The target was EhuB, the substrate-binding protein of an ectoine/hydroxyectoine ABC transporter, with this sequence: MPRPAHPSRRRLFSRAALLTGAALLPPLTTACSRTEPGTGAPDGDAALLDGLREQGFVRVGFAGEAPFGFQDGGTLAGEAPTLHREIFTALGVPELRPALTDFGALIPGLLAGRFDVVSAGMAITPERCAKVIFSEPEFVSPTALMVRKGNPHGLSDLKSCAEQGVAVGVLTAAVEAAYAKAAGVSPSAVKALAKQQDGLDALVAGRIDAFALTGISLRWLAKVNQAAPVEVLEPFVPELEGKPRYSPGGAVFRPGAGALRDAFNRELAGITGDPARYVRLLGRYGFTEREVPPASLRTADLCRA

The starting design was a minibinder of 71 residues: MIDVDDVDEDDVTEEEFAPLTLLYVYIFKELSRRQRRRLKRLLRRYAERHGIELQVGDSDDDPVPLEARYR

The site centred on a target loop running from Thr172 to Val175, rich in small side chains that left its backbone accessible. The binder's first helix laid Phe17 and Thr21 against this loop, while Leu22, Val25 and Tyr26 covered the adjoining target surface between Ala177 and Ala192. The binder's C-terminal tail met the same loop, with Ala68 and Tyr70 hydrogen-bonding to its main chain. All structures and binding effects described here were computed, and experiments might show something different.

The first variant combined p.Glu14Arg in the helix with p.Leu66Gln in the tail. Glu14 had only grazed target Ala194, whereas Leu66 had rested on target Ala173. The result was a predicted loss, and the starting design remained the current lead. The variant could not be placed reliably on the target. A polar amide may have been a poor substitute for leucine beside an alanine methyl group, but the charge reversal at position 14 could also have contributed.

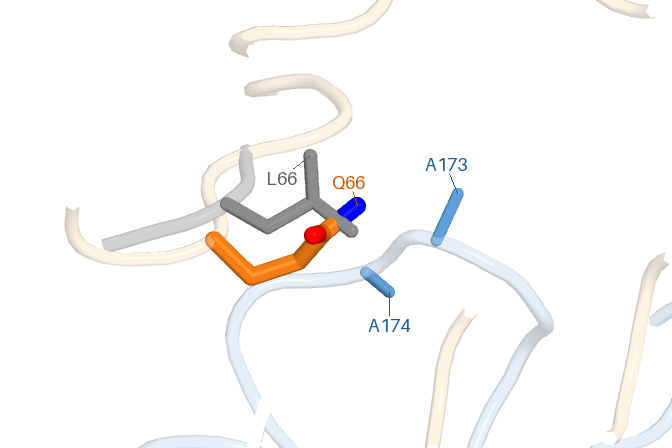
The binder mutation p.Leu66Gln is shown with the old side chain in gray, the new one in orange, and target Ala173 and Ala174 in blue. In every panel, a dashed line is a polar contact in that particular model; the text goes by what most predictions agree on, which may be fewer bonds.

Next, p.Tyr26Ser was paired with p.Arg71Tyr. Tyr26 had lain against target Lys181, Ser186, Pro187 and Val190 and hydrogen-bonded to the backbone of Val185, while the terminal Arg71 had merely brushed target Glu65 and Phe103. This pair brought a predicted loss and was dropped. No dependable binding geometry emerged. Serine keeps a hydroxyl but lacks the ring that covers surface and gives that hydroxyl its reach, a plausible cost that could not be separated from the change at the terminus.

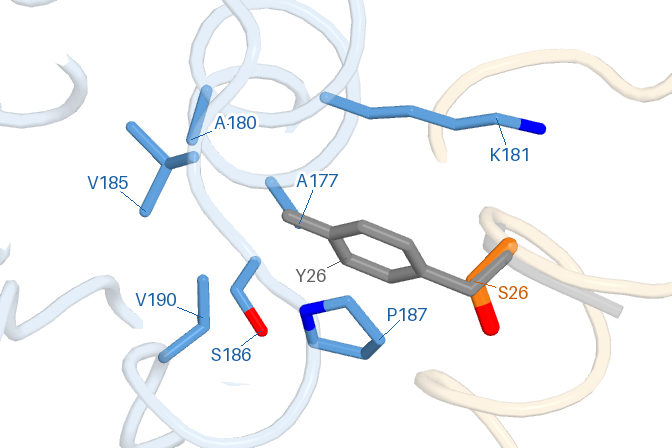
Binder p.Tyr26Ser, laid onto the earlier design's pose, is shown among target residues including Lys181, Val185, Ser186, Pro187 and Val190.

Another variant shortened two side chains by one carbon each, through p.Thr21Ser and p.Glu67Asp. Thr21 in the helix had touched target Ala173, and Glu67 in the tail had touched target Val175. A large predicted gain followed, making this the current lead. Ser21 and Asp67 kept the same partners, so the contacts at these positions did not explain the size of the effect. Smaller side chains may have let the helix and tail settle more closely around the target loop, although neither mutation was tested alone.

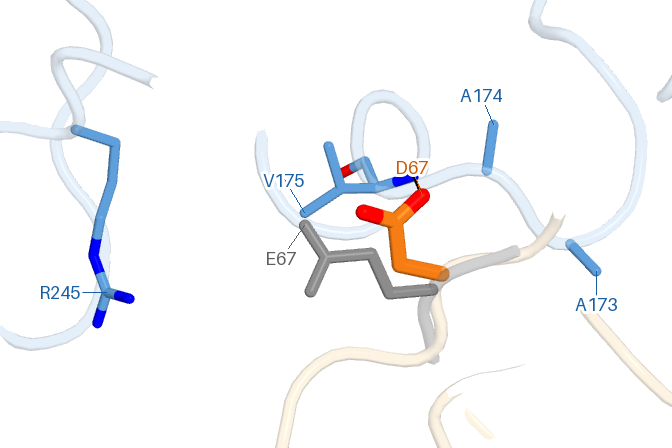
Binder p.Glu67Asp is shown with target Ala173, Ala174, Val175 and Arg245.

On that background came p.Tyr26Arg and p.Pro63Val. Tyr26 had still occupied the target patch between Lys181 and Val190, and Pro63, in a binder loop, had made glancing contact with target Glu241. The predicted loss was large, and neither mutation was kept. Modelling found no convincing complex. Arginine would have replaced an aromatic ring with a flexible cation near target Lys181, which suggested both poorer packing and repulsion, though the valine might have shared the blame.

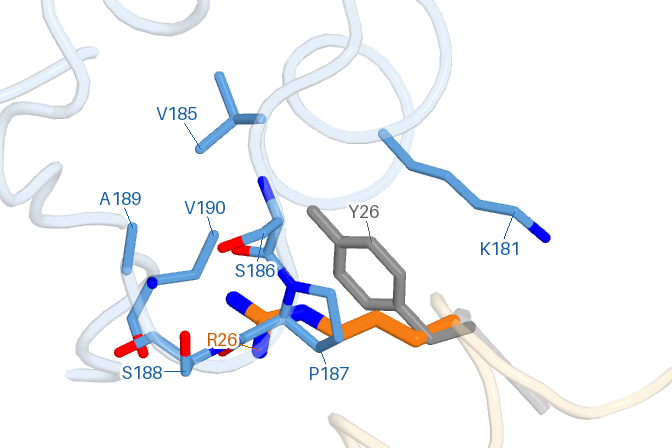
Binder p.Tyr26Arg, superimposed on the earlier design's pose, is shown with target Lys181 and the stretch from Val185 to Val190.

The mutations p.Glu53Leu and p.Ala68Glu removed one loop carboxylate and introduced another. In the current lead, Glu53 had formed a salt bridge with target Arg128, and Ala68 had sat against target Ala173, the two joined by a main-chain hydrogen bond. The variant was discarded with a large predicted loss. Its position on the target was uncertain. Two backbones close enough to bond may have left little room for glutamate, and removal of the salt bridge offered a second explanation.

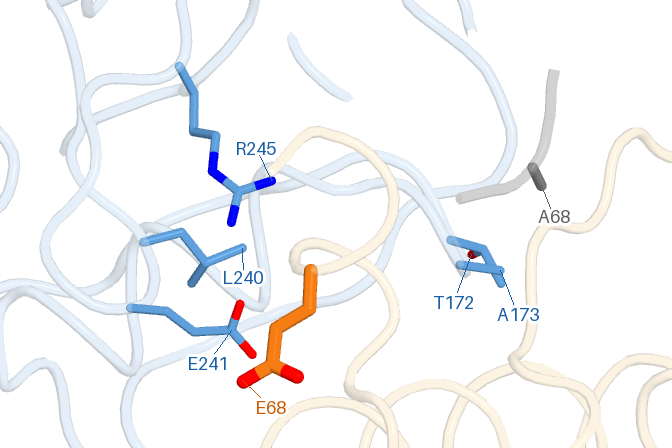
Binder p.Ala68Glu, placed in the earlier design's pose, is shown with target Thr172, Ala173, Leu240, Glu241 and Arg245.

The next variant carried p.Leu22Phe and p.Arg71Gln. Leu22 had contacted target Val190 and Ala192. Arg71 was by now well engaged, forming a salt bridge with target Glu65, lying against Phe68, and hydrogen-bonding to the Ala120 backbone and, through its own backbone, to Arg128. Together the mutations produced a large predicted loss, leaving the current lead in place. No new contacts could be assigned with confidence. Neutral glutamine could not have preserved the ion pair, and phenylalanine may have been too bulky for the space under the helix.

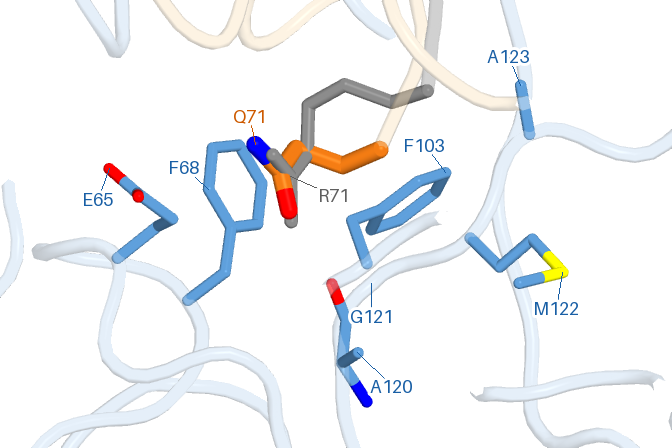
Binder p.Arg71Gln is shown with target Glu65, Phe68, Phe103 and the segment from Ala120 to Ala123.

A single mutation, p.Pro63Ser, then replaced the loop proline that had skimmed target Glu241. It gave a predicted gain and was carried forward. Ser63 made no persistent contact with the target, so direct recognition did not account for the benefit. Proline restricts backbone rotation, and serine may have allowed the neighbouring tail an easier approach to the site. The earlier valine had also removed this proline, but its effect was entangled with that of p.Tyr26Arg.

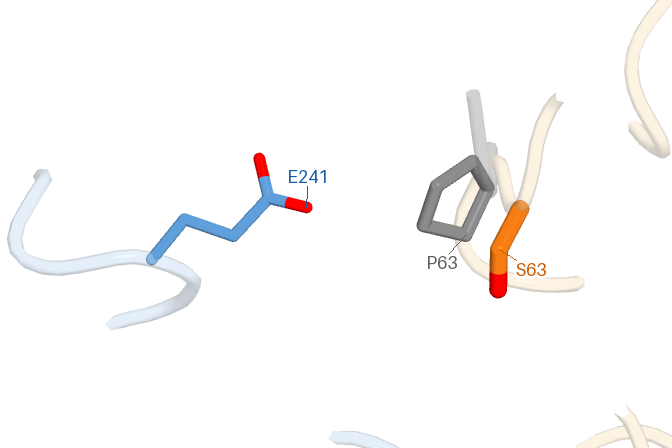
Binder p.Pro63Ser is shown with target Glu241.

Three mutations were then made together: p.Leu22Tyr, p.Asp67Ser and p.Tyr70Asn. Leu22 had met target Ala192, and Asp67 target Val175. Tyr70 had leaned on target Leu171 and Ala174 while hydrogen-bonding to the Thr172 backbone. A large predicted loss ruled the combination out. The model gave no trustworthy arrangement, and with helix and tail both altered the cause remained open. It was, however, another unfavorable variant with an aromatic ring at position 22, consistent with limited room there.

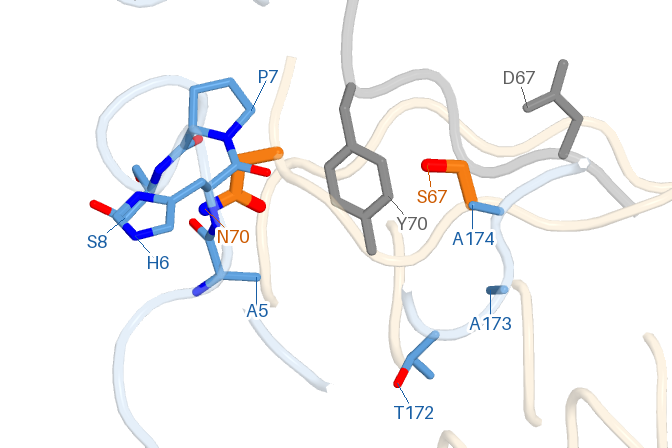
Binder p.Tyr70Asn and p.Asp67Ser, laid onto the earlier design's pose, are shown with target Ala5 to Ser8 and Thr172 to Ala174.

In the following variant, p.Thr13Ser accompanied p.Arg69His. Thr13, in a loop, had no lasting target partner. Arg69 had touched target Thr125 and, in the starting design, had lain near the like charge of target Arg128. The outcome was a predicted gain, and both mutations entered the current lead.

The tail had rearranged. His69 took over the former role of Tyr70, contacting target Leu171 and Ala174 and bonding to the Thr172 backbone. Binder Tyr70 moved onto target Thr125 and Arg128, and binder Arg71 added a hydrogen bond to the backbone of target Gly121. A compact, largely neutral imidazole probably suited this region better than a long cation did. Ser13 stayed clear of the target, making histidine the likelier contributor without proving it.

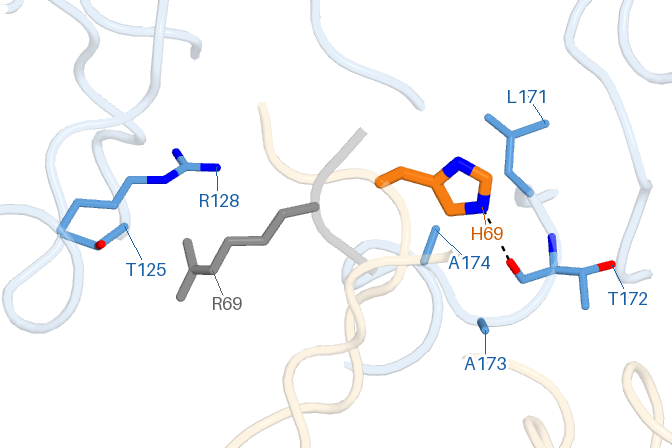
Binder p.Arg69His is shown with target Thr125, Arg128 and Leu171 to Ala174.

The pair p.Asp6Glu and p.Ile27Gly altered an N-terminal loop residue and a helix residue, neither of which had held a stable contact with the target. It registered a predicted loss and was set aside. The new residues made no such contact either, yet binder His69 lost its hold on target Leu171, Thr172 and Ala174, and binder Tyr70 reclaimed the bond to Thr172. Glycine tends to destabilize helices, so a loosened scaffold next to Tyr26 may have disturbed the tail indirectly.

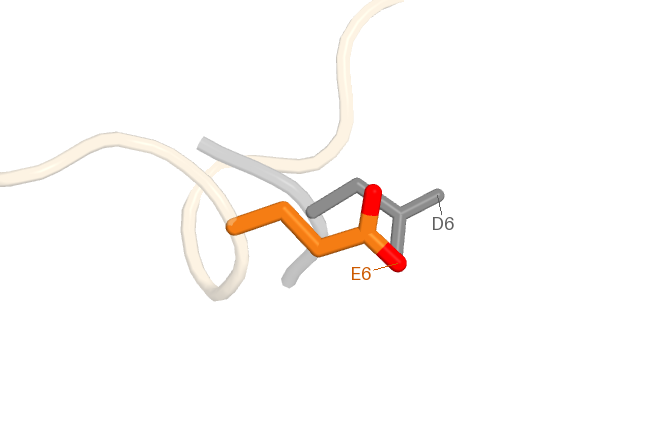
Binder p.Asp6Glu is shown with no target residue near enough to be drawn.

The combination of p.Tyr26Trp, p.Leu66Phe and p.Arg71Ala enlarged two side chains and truncated a third. Tyr26 had filled its patch around target Pro187, and Leu66 had covered target Ala173. Arg71 had paired with target Glu65, lain against Phe68 and Phe103, and hydrogen-bonded with Ala120, Gly121, Ala123 and Arg128. The variant suffered a large predicted loss and was not retained. No reliable bound structure was obtained. Alanine could offer neither the charge nor the reach of arginine, and tryptophan lacked the tyrosine hydroxyl, but the individual costs were unresolved.

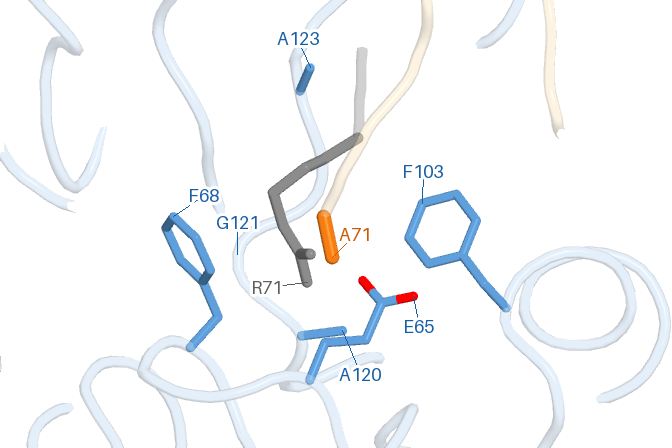
Binder p.Arg71Ala is shown with target Glu65, Phe68, Phe103, Ala120, Gly121 and Ala123.

Within the tail, p.Asp67Glu restored the original residue alongside p.Tyr70Leu. Asp67 had both touched target Val175 and hydrogen-bonded to its backbone, and Tyr70 had rested on target Thr125 and Arg128. A predicted loss left the current lead unchanged. Glu67 still touched Val175 but lacked the hydrogen bond, and Leu70 contacted target Ala123 and Arg128. Binder His69 also let go of target Thr172 and Ala174. The extra methylene may have carried the carboxylate past its backbone partner, in keeping with the earlier predicted gain that included aspartate, though the leucine could also have shifted the tail.

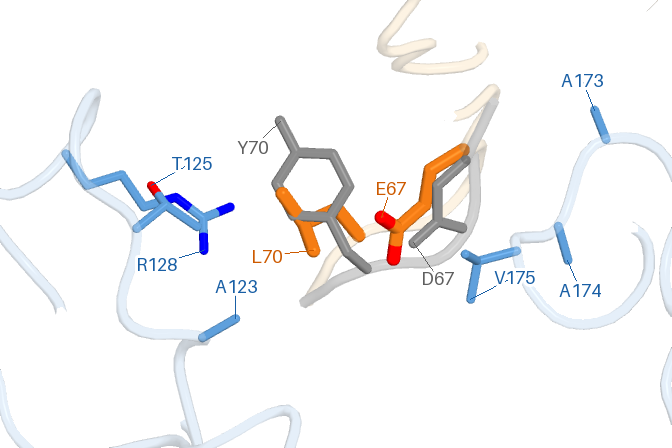
Binder p.Tyr70Leu and p.Asp67Glu are shown with target Ala123, Thr125, Arg128 and Ala173 to Val175.

Lysine was introduced twice by p.Asp67Lys and p.Arg71Lys. Asp67 had been bonded to the backbone of target Val175, and Arg71 had held its network around target Glu65. This variant showed a large predicted loss and was rejected. Lys67 only brushed target Ala173, Lys71 retained just the contact with target Phe68, and binder His69 lost its contacts with target Leu171, Thr172 and Ala174. Positive charge alone apparently did not replace the flat guanidinium group, which can donate hydrogen bonds in several directions. Nor could a lysine side chain at position 67 accept a hydrogen bond as aspartate could.

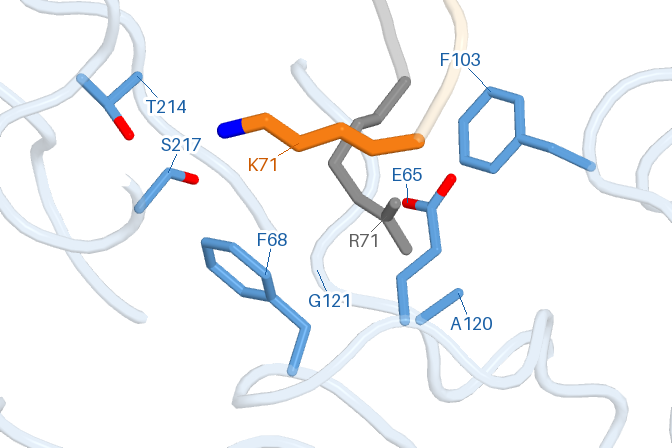
Binder p.Arg71Lys is shown among target residues including Glu65, Phe68, Phe103, Ala120 and Gly121.

A further variant joined p.Asp6Glu with p.Pro19Asp in the first helix and p.Val56Ile in a loop. None of the old residues had engaged the target consistently. The set yielded a predicted gain and became the current lead. The replacements likewise had no steady partners, so contacts gave no explanation. Removing a proline may have regularized the helix that presented Phe17 through Tyr26, though no mutation was isolated. Because p.Asp6Glu was tolerated here, p.Ile27Gly looked the likelier cause of the earlier predicted loss.

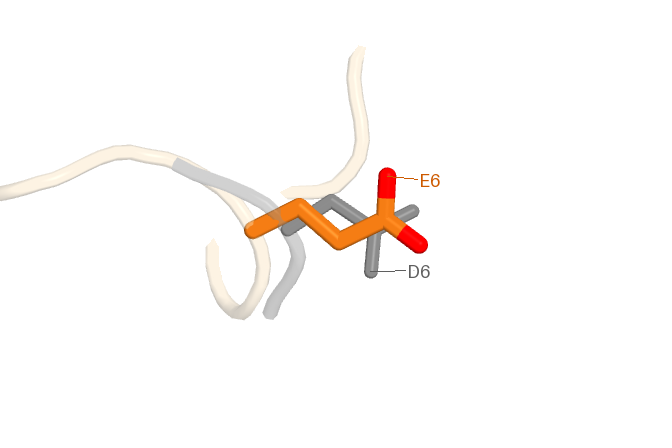
Binder p.Asp6Glu is shown in this variant, with no target residue within drawing range.

This design was the best overall, with a confidently modelled interface and a large predicted gain over the start. It carried p.Asp6Glu, p.Thr13Ser, p.Pro19Asp, p.Thr21Ser, p.Val56Ile, p.Pro63Ser, p.Glu67Asp and p.Arg69His.

Its sequence was: MIDVDEVDEDDVSEEEFADLSLLYVYIFKELSRRQRRRLKRLLRRYAERHGIELQIGDSDDDSVPLDAHYR

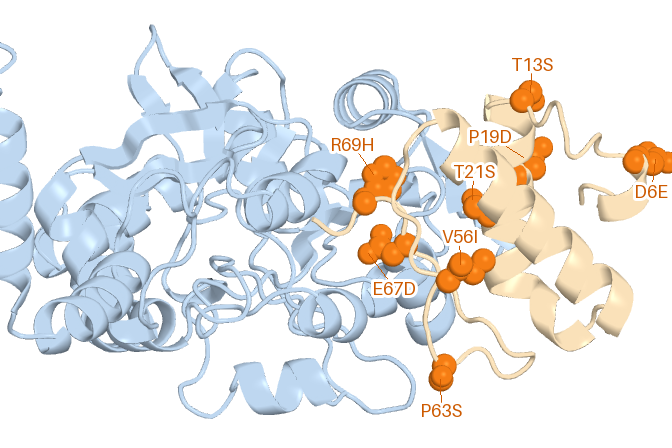
The whole final complex is shown with the target in pale blue, the binder in pale orange, and the side chains that differ from the start as orange spheres.

The predictions favored a binder that recognized the backbone of target Thr172 to Val175 with compact residues. Binder Ser21 and Ala68 bonded to target Ala173, Asp67 to target Val175, and His69 to target Thr172. Around them, binder Phe17, Leu22, Val25, Pro65 and Leu66 supplied nonpolar packing, and Tyr70 lay against target Arg128. Two larger binder residues appeared to anchor the flanks: Tyr26, with its ring against target Lys181 and Pro187 and a bond to the Val185 backbone, and Arg71, paired with target Glu65 beside Phe68 and Phe103.

The predictions disfavored variants that replaced either anchor, even with a related residue, or that put an aromatic ring at binder position 22, a longer charged side chain at 67 or 68, or glycine at 27. Variants replacing Leu66 or Tyr70 also fared poorly. Away from the main contacts, the favored design had serine and aspartate in place of the prolines at 63 and 19. Only p.Pro63Ser was tested alone, so the other preferences remained inferences from combined mutations.